The target is the regulatory protein RecX from Lachnospiraceae, possibly just one domain of it. RecX proteins regulate the recombinase RecA. The binder is a nanobody directed at a site made of helices and loops.

Target: MIVTKIEAATNAKYKVYIDGEYAFILYKKELSRYHIAAGQELEEGVWQKIRTEVIGKRAKLRALHLLNDMGRTEAQLRQKLERDGYTTDVVEEAVSYVKSFGYINDENYARIYIDNRKNRKSRKEIFANLLQKGIDREVVERVFEECYEGEDARKAIAQILKKKHYDPETADRKETQKILGYLSRKGFGYEDIFSVSEMLDIYDKTV

Starting nanobody: QVQLVESGGGLVQPGRSLRLSCAASGYDADILLYAWYRQAPGKQRELVASIISNVRANYADSVKGRFTISRDNGKNTVYLQMNSLKPEDTAVYYCNVFSDDYWGQGTQVTVSS

Structure prediction before any mutation:
Amino acid sequence: MIVTKIEAATNAKYKVYIDGEYAFILYKKELSRYHIAAGQELEEGVWQKIRTEVIGKRAKLRALHLLNDMGRTEAQLRQKLERDGYTTDVVEEAVSYVKSFGYINDENYARIYIDNRKNRKSRKEIFANLLQKGIDREVVERVFEECYEGEDARKAIAQILKKKHYDPETADRKETQKILGYLSRKGFGYEDIFSVSEMLDIYDKTV
Amino acid sequence: QVQLVESGGGLVQPGRSLRLSCAASGYDADILLYAWYRQAPGKQRELVASIISNVRANYADSVKGRFTISRDNGKNTVYLQMNSLKPEDTAVYYCNVFSDDYWGQGTQVTVSS
């Protein structure tokens, strides 16, 4: 196989192309160490050594570092590694490696995400956000059955009313209709909205 | 030269405790991941516990609630506190830091009446 192009990505990092295709990023010292230069033949054994001992190990270390900073979904980790310039096969190896230690678990991620937001946000909004983070719908549905209750939705509504400075004693019909519409657009169910309205005497103002 | 030295193994009765230590030397950078593995005679080496940073520990199901992994980054040392030991925990225990290439000699743990 032939090194066809070496393209500087930064002062320290170089994109290496082999047989016309992007292969990996190497540092300047690694180019020297493995004698990587445009137009040179690259032996299969050297390529395998670079792929496994340099690139594969680096991707695994990067995956661990990313997870040490914060929890991530499997999809988020894959995307970060792809953005760092790792090829699909390298990304799969790194993800499998960190999964073997239990540091990626989308079910646990969803559980924590819901618990931290269930008193401030609707089920519908939290659900949509978890899907957007790349977690399977079935996993999200299962975790919601465990973690999100009607009391949580009502607490979230009450908190929104307080932040909006909604006063049931002074609000007129138009103000009340506006806040109910807002809550509906935020994904709260009518039954939960109505339950909180009755506790705050909101219903009396609308009659 | 990179070295991993396990210690703290021994012979103990069921239900007792041991604390394993592993000192890592020869590393140029901070160690991100420590892991403990064990290997019983005739069996494959299995993951027991791992720790990323000082905070994110994970455990094999067979040891959850009984074993605790911890680390001292100032000493480049990882510990395994093993409580409520069972005969099934009998094995050679190895520490590992990120990479299959670096293994210590291990420390024998024997749990027997």

The target's site comprises Leu61, Leu64, His65, Leu67, Asn68, Tyr97, Ser100 and Phe101 in helices, and Asp69, Met70, Gly71, Gly102 and Tyr103 in loops. Numbering runs sequentially along each chain, without an antibody scheme, and every swap is in the binder. All structures and binding effects here come from computation, not from the bench.

## Variant 1: I51F and S53T

In CDR2, Ile51 hydrogen-bonds through its backbone to the target's Tyr103, and Ser53 grazes the target's Asn68. The variant is predicted to roughly keep the starting affinity. Both contacts survive amid some nearby rearrangement, probably because neither needs a particular side chain. Neither swap is kept.

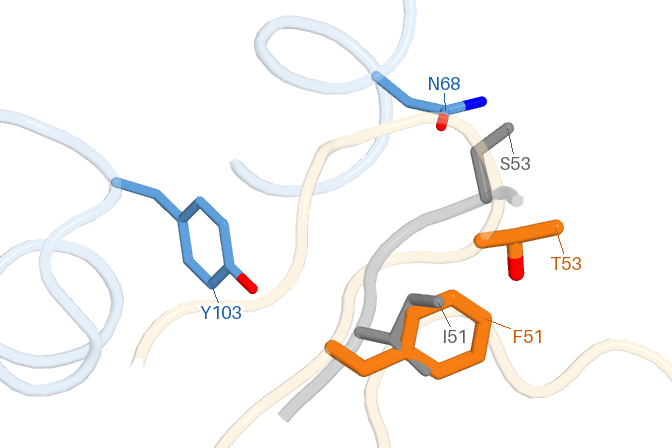
I51F and S53T near the target's Asn68 and Tyr103, with old side chains gray, new ones orange and target residues blue. Dashes in these pictures mark polar contacts in a single prediction; a bond that most other predictions lack is treated as absent in the text.

## Variant 2: S50Y and S53I

Ser50, also in CDR2, rests against the target's Phe101 and hydrogen-bonds to Tyr103 through both backbone and side chain. Ser53 only brushes Asn68. Per the model, the pair probably lowers affinity sharply. No reliable binding arrangement emerges. Tyrosine may be too large for position 50, though S53I could contribute.

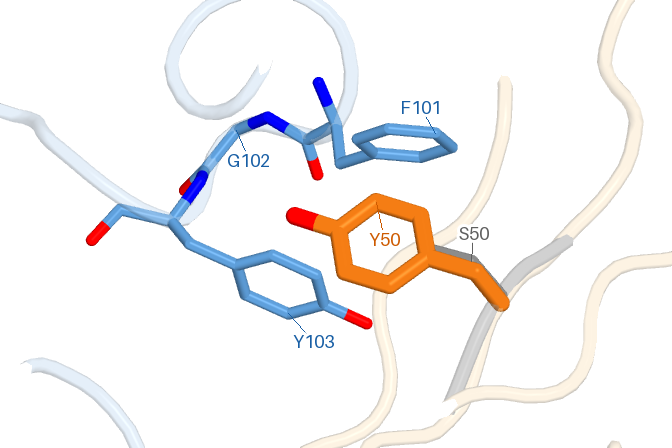
S50Y overlaid on the earlier pose, beside the target's Phe101, Gly102 and Tyr103.

## Variant 3: S50L, R56F and N58I

Ser50 changes along with two CDR2 neighbors: Arg56, which hydrogen-bonds to the target's Leu67 backbone and Tyr103, and Asn58, which lies against Phe101 and bonds to its backbone. In the prediction, this variant seems to bind far less strongly than the best design so far. Its placement is uncertain. Hydrophobic replacements cannot make side-chain hydrogen bonds, a plausible cost that we cannot assign to any one swap.

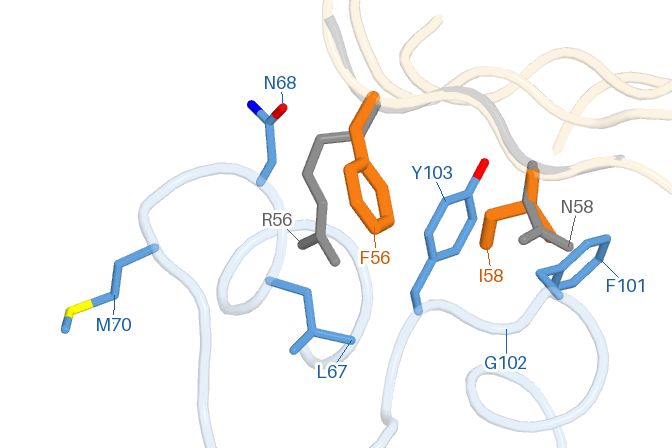
R56F and N58I overlaid on the earlier pose, near the target's Leu67, Phe101 and Tyr103.

## Variant 4: S50L and S99A

Ser50 sits by the target's Phe101 and Tyr103, while Ser99 in CDR3 skims Lys57 and Tyr97. The predicted status is greatly diminished affinity. The model cannot dock the variant convincingly. Since Ser99 makes so little contact, the bulkier, nonpolar Leu50 is the likelier cause.

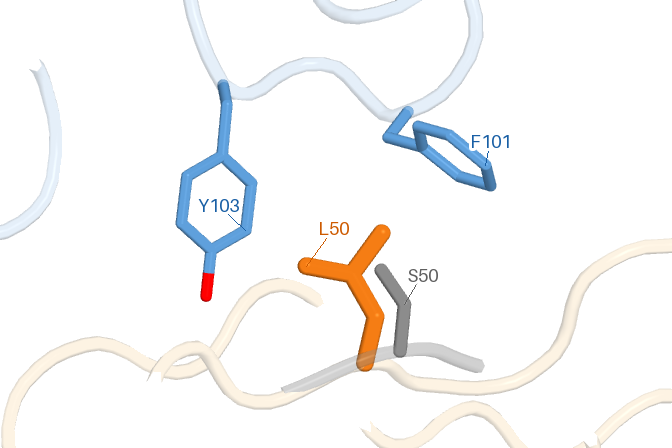
S50L beside the target's Phe101 and Tyr103.

## Variant 5: L33I and I51L

Leu33 in CDR1 nestles against the target's Leu64, Phe101 and Tyr103, and Ile51 offers its backbone to Tyr103. From what the model says, the pair likely diminishes binding. No dependable pose is found. Isoleucine branches closer to the backbone than leucine and may fit position 33 poorly, but I51L is not ruled out.

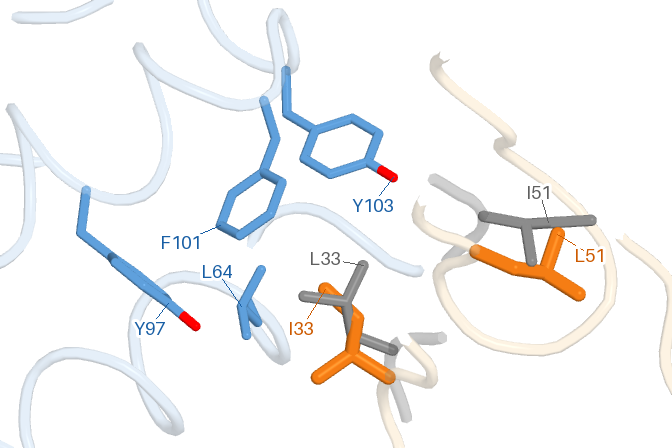
L33I and I51L with the target's Leu64, Tyr97, Phe101 and Tyr103.

## Variant 6: L33F, I52Y and N58E

Leu33 and CDR2's Ile52 both touch the target's Leu64 and Tyr103. Ile52 also meets Asn68, and Asn58 bonds to the Phe101 backbone. These swaps are expected to leave the binder much less able to bind. With the pose unresolved, we can only suspect that the rings crowd the interface, or that glutamate's charge is unwelcome.

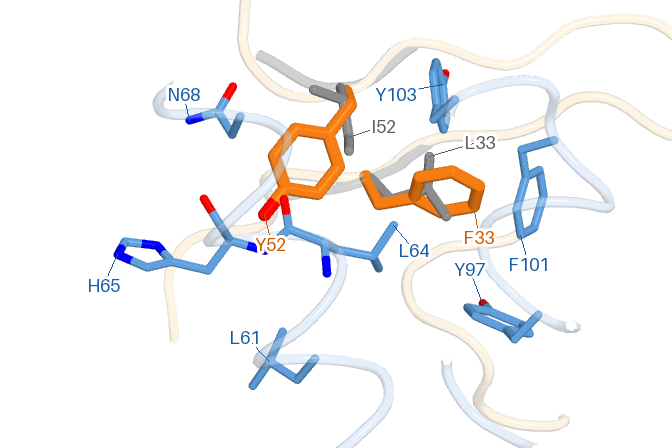
I52Y and L33F overlaid on the earlier pose, near the target's Leu64, Asn68, Phe101 and Tyr103.

## Variant 7: A35S, R56L and N58D

Ala35 in CDR1 lightly touches the target's Phe101, while Arg56 and Asn58 bond to the backbone at Leu67 and Phe101. The variant is predicted to lose much of its affinity. It finds no trustworthy position on the target. Neither leucine nor aspartate has a side chain that normally donates hydrogen bonds to backbone carbonyls, which may be part of the reason.

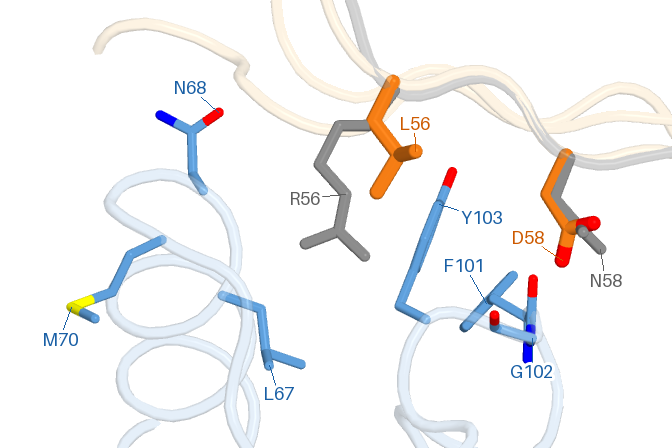
R56L and N58D overlaid on the earlier pose, near the target's Leu67, Phe101 and Tyr103.

## Variant 8: S50W

Ser50, the partner of the target's Phe101 and Tyr103, now changes alone. Per the model, S50W probably lowers affinity steeply. No credible complex forms, and here a single swap is responsible. Together with the tyrosine and leucine variants, this suggests that position 50 has room only for something small.

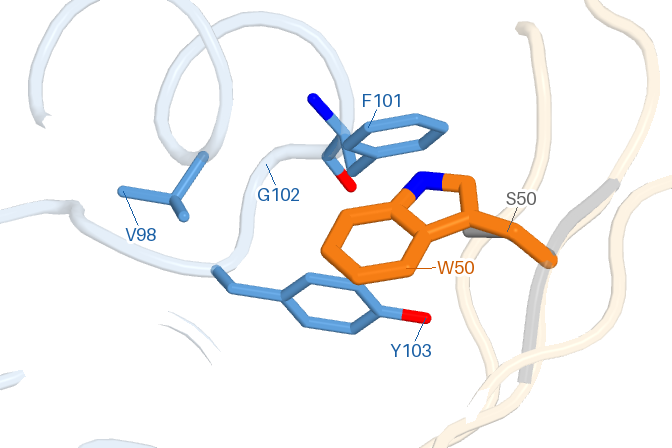
S50W overlaid on the earlier pose, among the target's Val98, Phe101, Gly102 and Tyr103.

## Variant 9: Y102I

The binder's Tyr102, in CDR3, just reaches the target's Lys57. The modelled variant seems to bind about as strongly as the best design so far. Ile102 makes no lasting contact, so this position is probably peripheral. The starting design remains our reference.

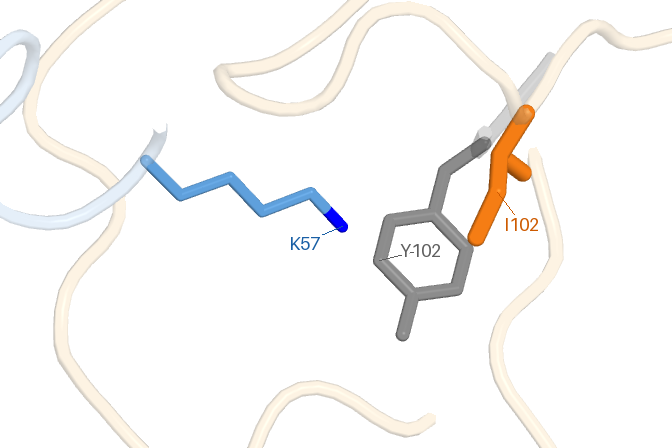
Y102I near the target's Lys57.

## Variant 10: L32I

Leu32 in CDR1 lies against the target's Leu64, His65 and Asn68. The computed status of L32I is improved affinity. Ile32 keeps Leu64 and His65 and trades polar Asn68 for Leu61, perhaps a better partner for a hydrocarbon side chain. Although the binder's Leu33 and Asn58 lose some packing, this becomes the best design so far.

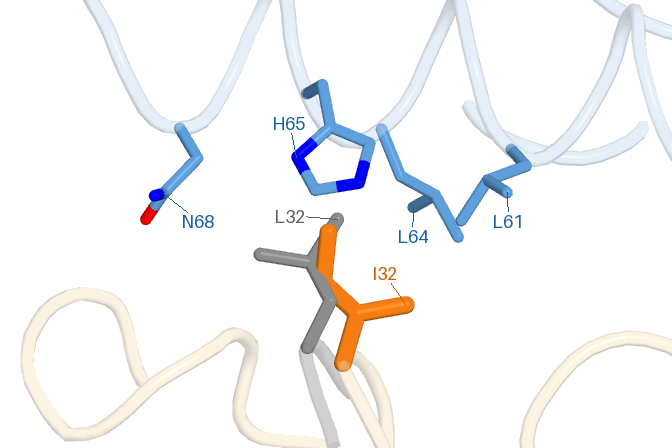
L32I with the target's Leu61, Leu64, His65 and Asn68.

## Variant 11: N54S

Asn54 in CDR2 has no consistent contact with the target. From what the model says, N54S likely has little effect on binding. Ser54 hydrogen-bonds to the target's Asn68 through backbone and side chain, but such bonds may merely replace bonds to water. The swap is not adopted here.

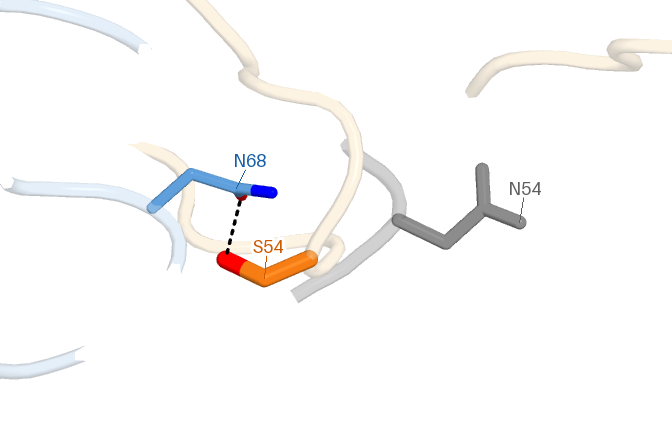
N54S beside the target's Asn68, with the old binder overlaid on the new pose.

## Variant 12: N54S, F98H and S99G

N54S returns with two CDR3 swaps. Phe98 touches the target's Lys57, Lys60, Leu61, Leu64 and Tyr97, while Ser99 now leans on Lys57 and bonds through its backbone to Tyr97. The combination is predicted to leave the binder better able to bind.

His98 retains Leu61 and takes over the backbone bond to Tyr97. Gly99 grazes Tyr97 and Phe101, and Ser54 has no stable contact. These sparser contacts do not explain the gain, though glycine may let the loop settle differently. All three swaps carry forward.

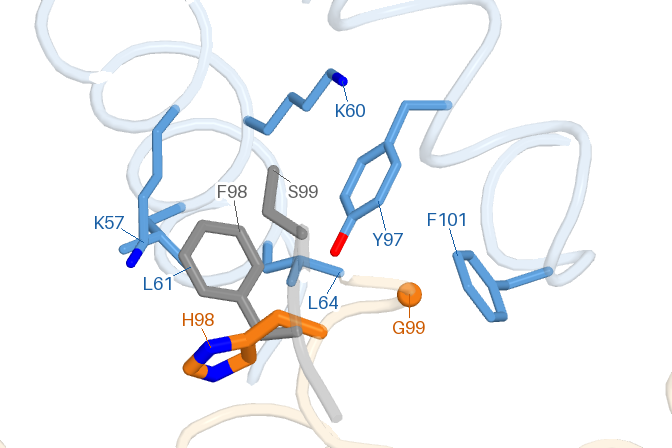
F98H and S99G near the target's Lys57, Leu61, Tyr97 and Phe101.

## Variant 13: L33S and I52M

At this stage Leu33 contacts the target's Leu64 and Phe101, and Ile52 contacts Asn68 and Tyr103. The variant is expected to lose affinity. Ser33 bonds to Tyr103 but gives up leucine's hydrophobic partners, while Met52 extends to Leu67. The binder's Ser50 and Arg56 also lose their backbone bonds to Tyr103. The losses probably outweigh the new contacts.

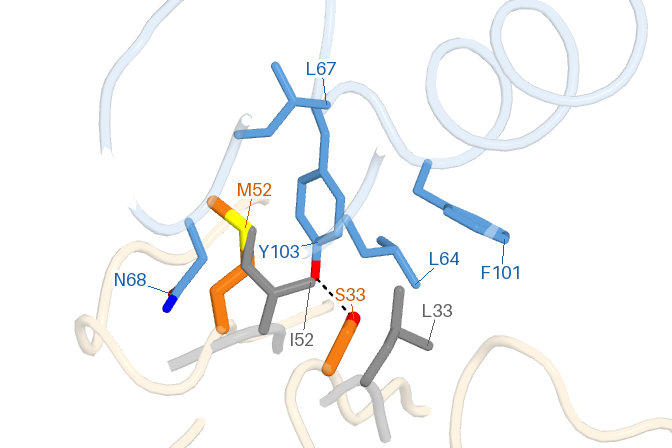
I52M and L33S with the target's Leu64, Leu67, Asn68, Phe101 and Tyr103.

## Variant 14: I52N and D100Q

Ile52 sits against the target's Asn68 and Tyr103, whereas Asp100 in CDR3 has no regular partner. Per the model, the pair probably lowers affinity. Asn52 adds hydrogen bonds to both target residues and Gln100 stays clear, but the binder's Ser50 loses its backbone bond to Tyr103. Burying a polar amide may cost more than its bonds repay, although D100Q is not tested separately.

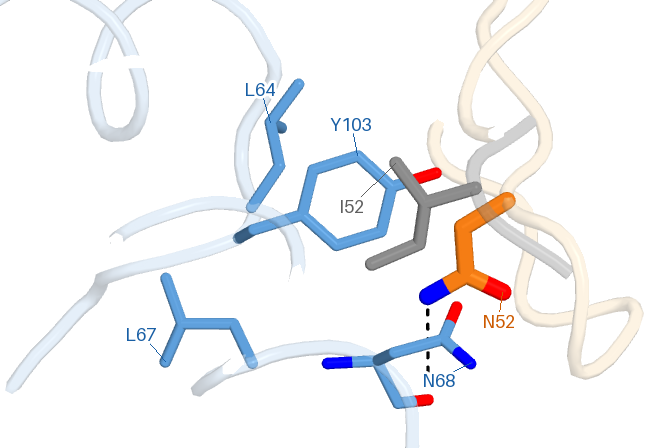
I52N near the target's Leu64, Leu67, Asn68 and Tyr103.

## Variant 15: N58M

Asn58 bonds to the target's Phe101 backbone and now rests on Gly102 and Tyr103. By prediction, N58M seems to bind about as strongly as the best design so far. Methionine preserves the packing without the hydrogen bond, suggesting that this bond is dispensable. Asn58 stays.

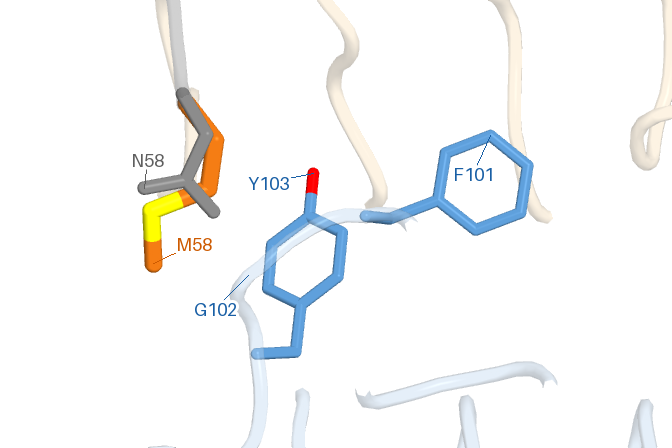
N58M beside the target's Phe101, Gly102 and Tyr103.

## Variant 16: Y34M and I52L

Tyr34 in CDR1 makes no persistent target contact, and Ile52 touches the target's Asn68 and Tyr103. The predicted status is improved affinity. Leu52 keeps both partners and Met34 stays off the target. The binder's Ser53 gains a hydrogen bond to Asn68, while Ile32 lets go of Leu61. CDR2 may sit more snugly, but neither swap can be credited alone. Both are kept.

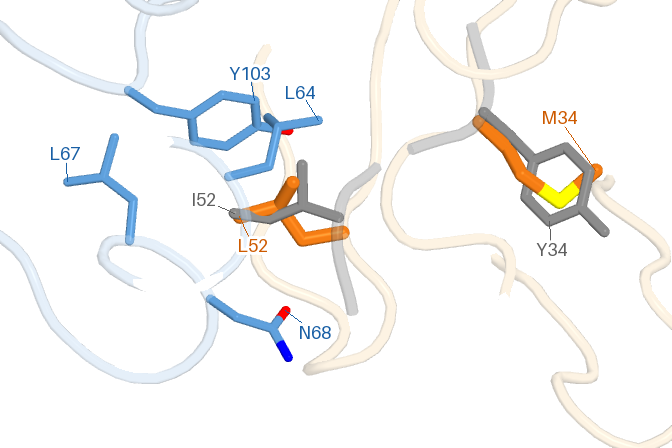
I52L and Y34M, shown with the target's Leu64, Leu67, Asn68 and Tyr103.

## What the target wants

The best design overall carries L32I, Y34M, I52L, N54S, F98H and S99G. It has a confidently modelled interface and is predicted to bind far better than the starting nanobody.

Final nanobody: QVQLVESGGGLVQPGRSLRLSCAASGYDADIILMAWYRQAPGKQRELVASILSSVRANYADSVKGRFTISRDNGKNTVYLQMNSLKPEDTAVYYCNVHGDDYWGQGTQVTVSS

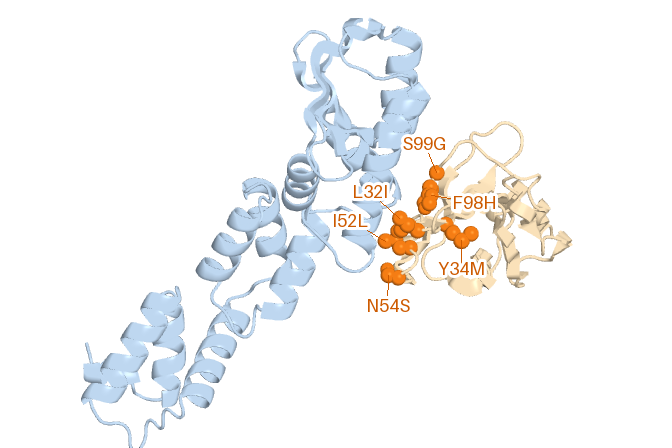
The final complex, with the target pale blue, the binder pale orange and changed side chains as orange spheres.

The predictions favor aliphatic side chains against the target's helices: the binder's Ile32 on Leu64 and His65, and Leu33 on Leu64, Phe101 and Tyr103. Framework Leu47 also covers Phe101. In CDR3, they favor His98 with Gly99, beside the target's Leu61 and Tyr97.

CDR2 carries most of the hydrogen bonds. The models favor a small serine at 50 bonding to the target's Tyr103, and leucine at 52 against Asn68 and Tyr103. Ser53 and Ser54 bond to Asn68, and Arg56 reaches the backbone of Leu67 and Met70. Position 58 accepts asparagine or methionine.

Above all, the predictions argue against bulk at position 50. They also discourage replacing Leu33 or Arg56, or putting an acid at 58, though these changes are only tested alongside others. An extra hydrogen bond is not enough by itself to raise predicted affinity.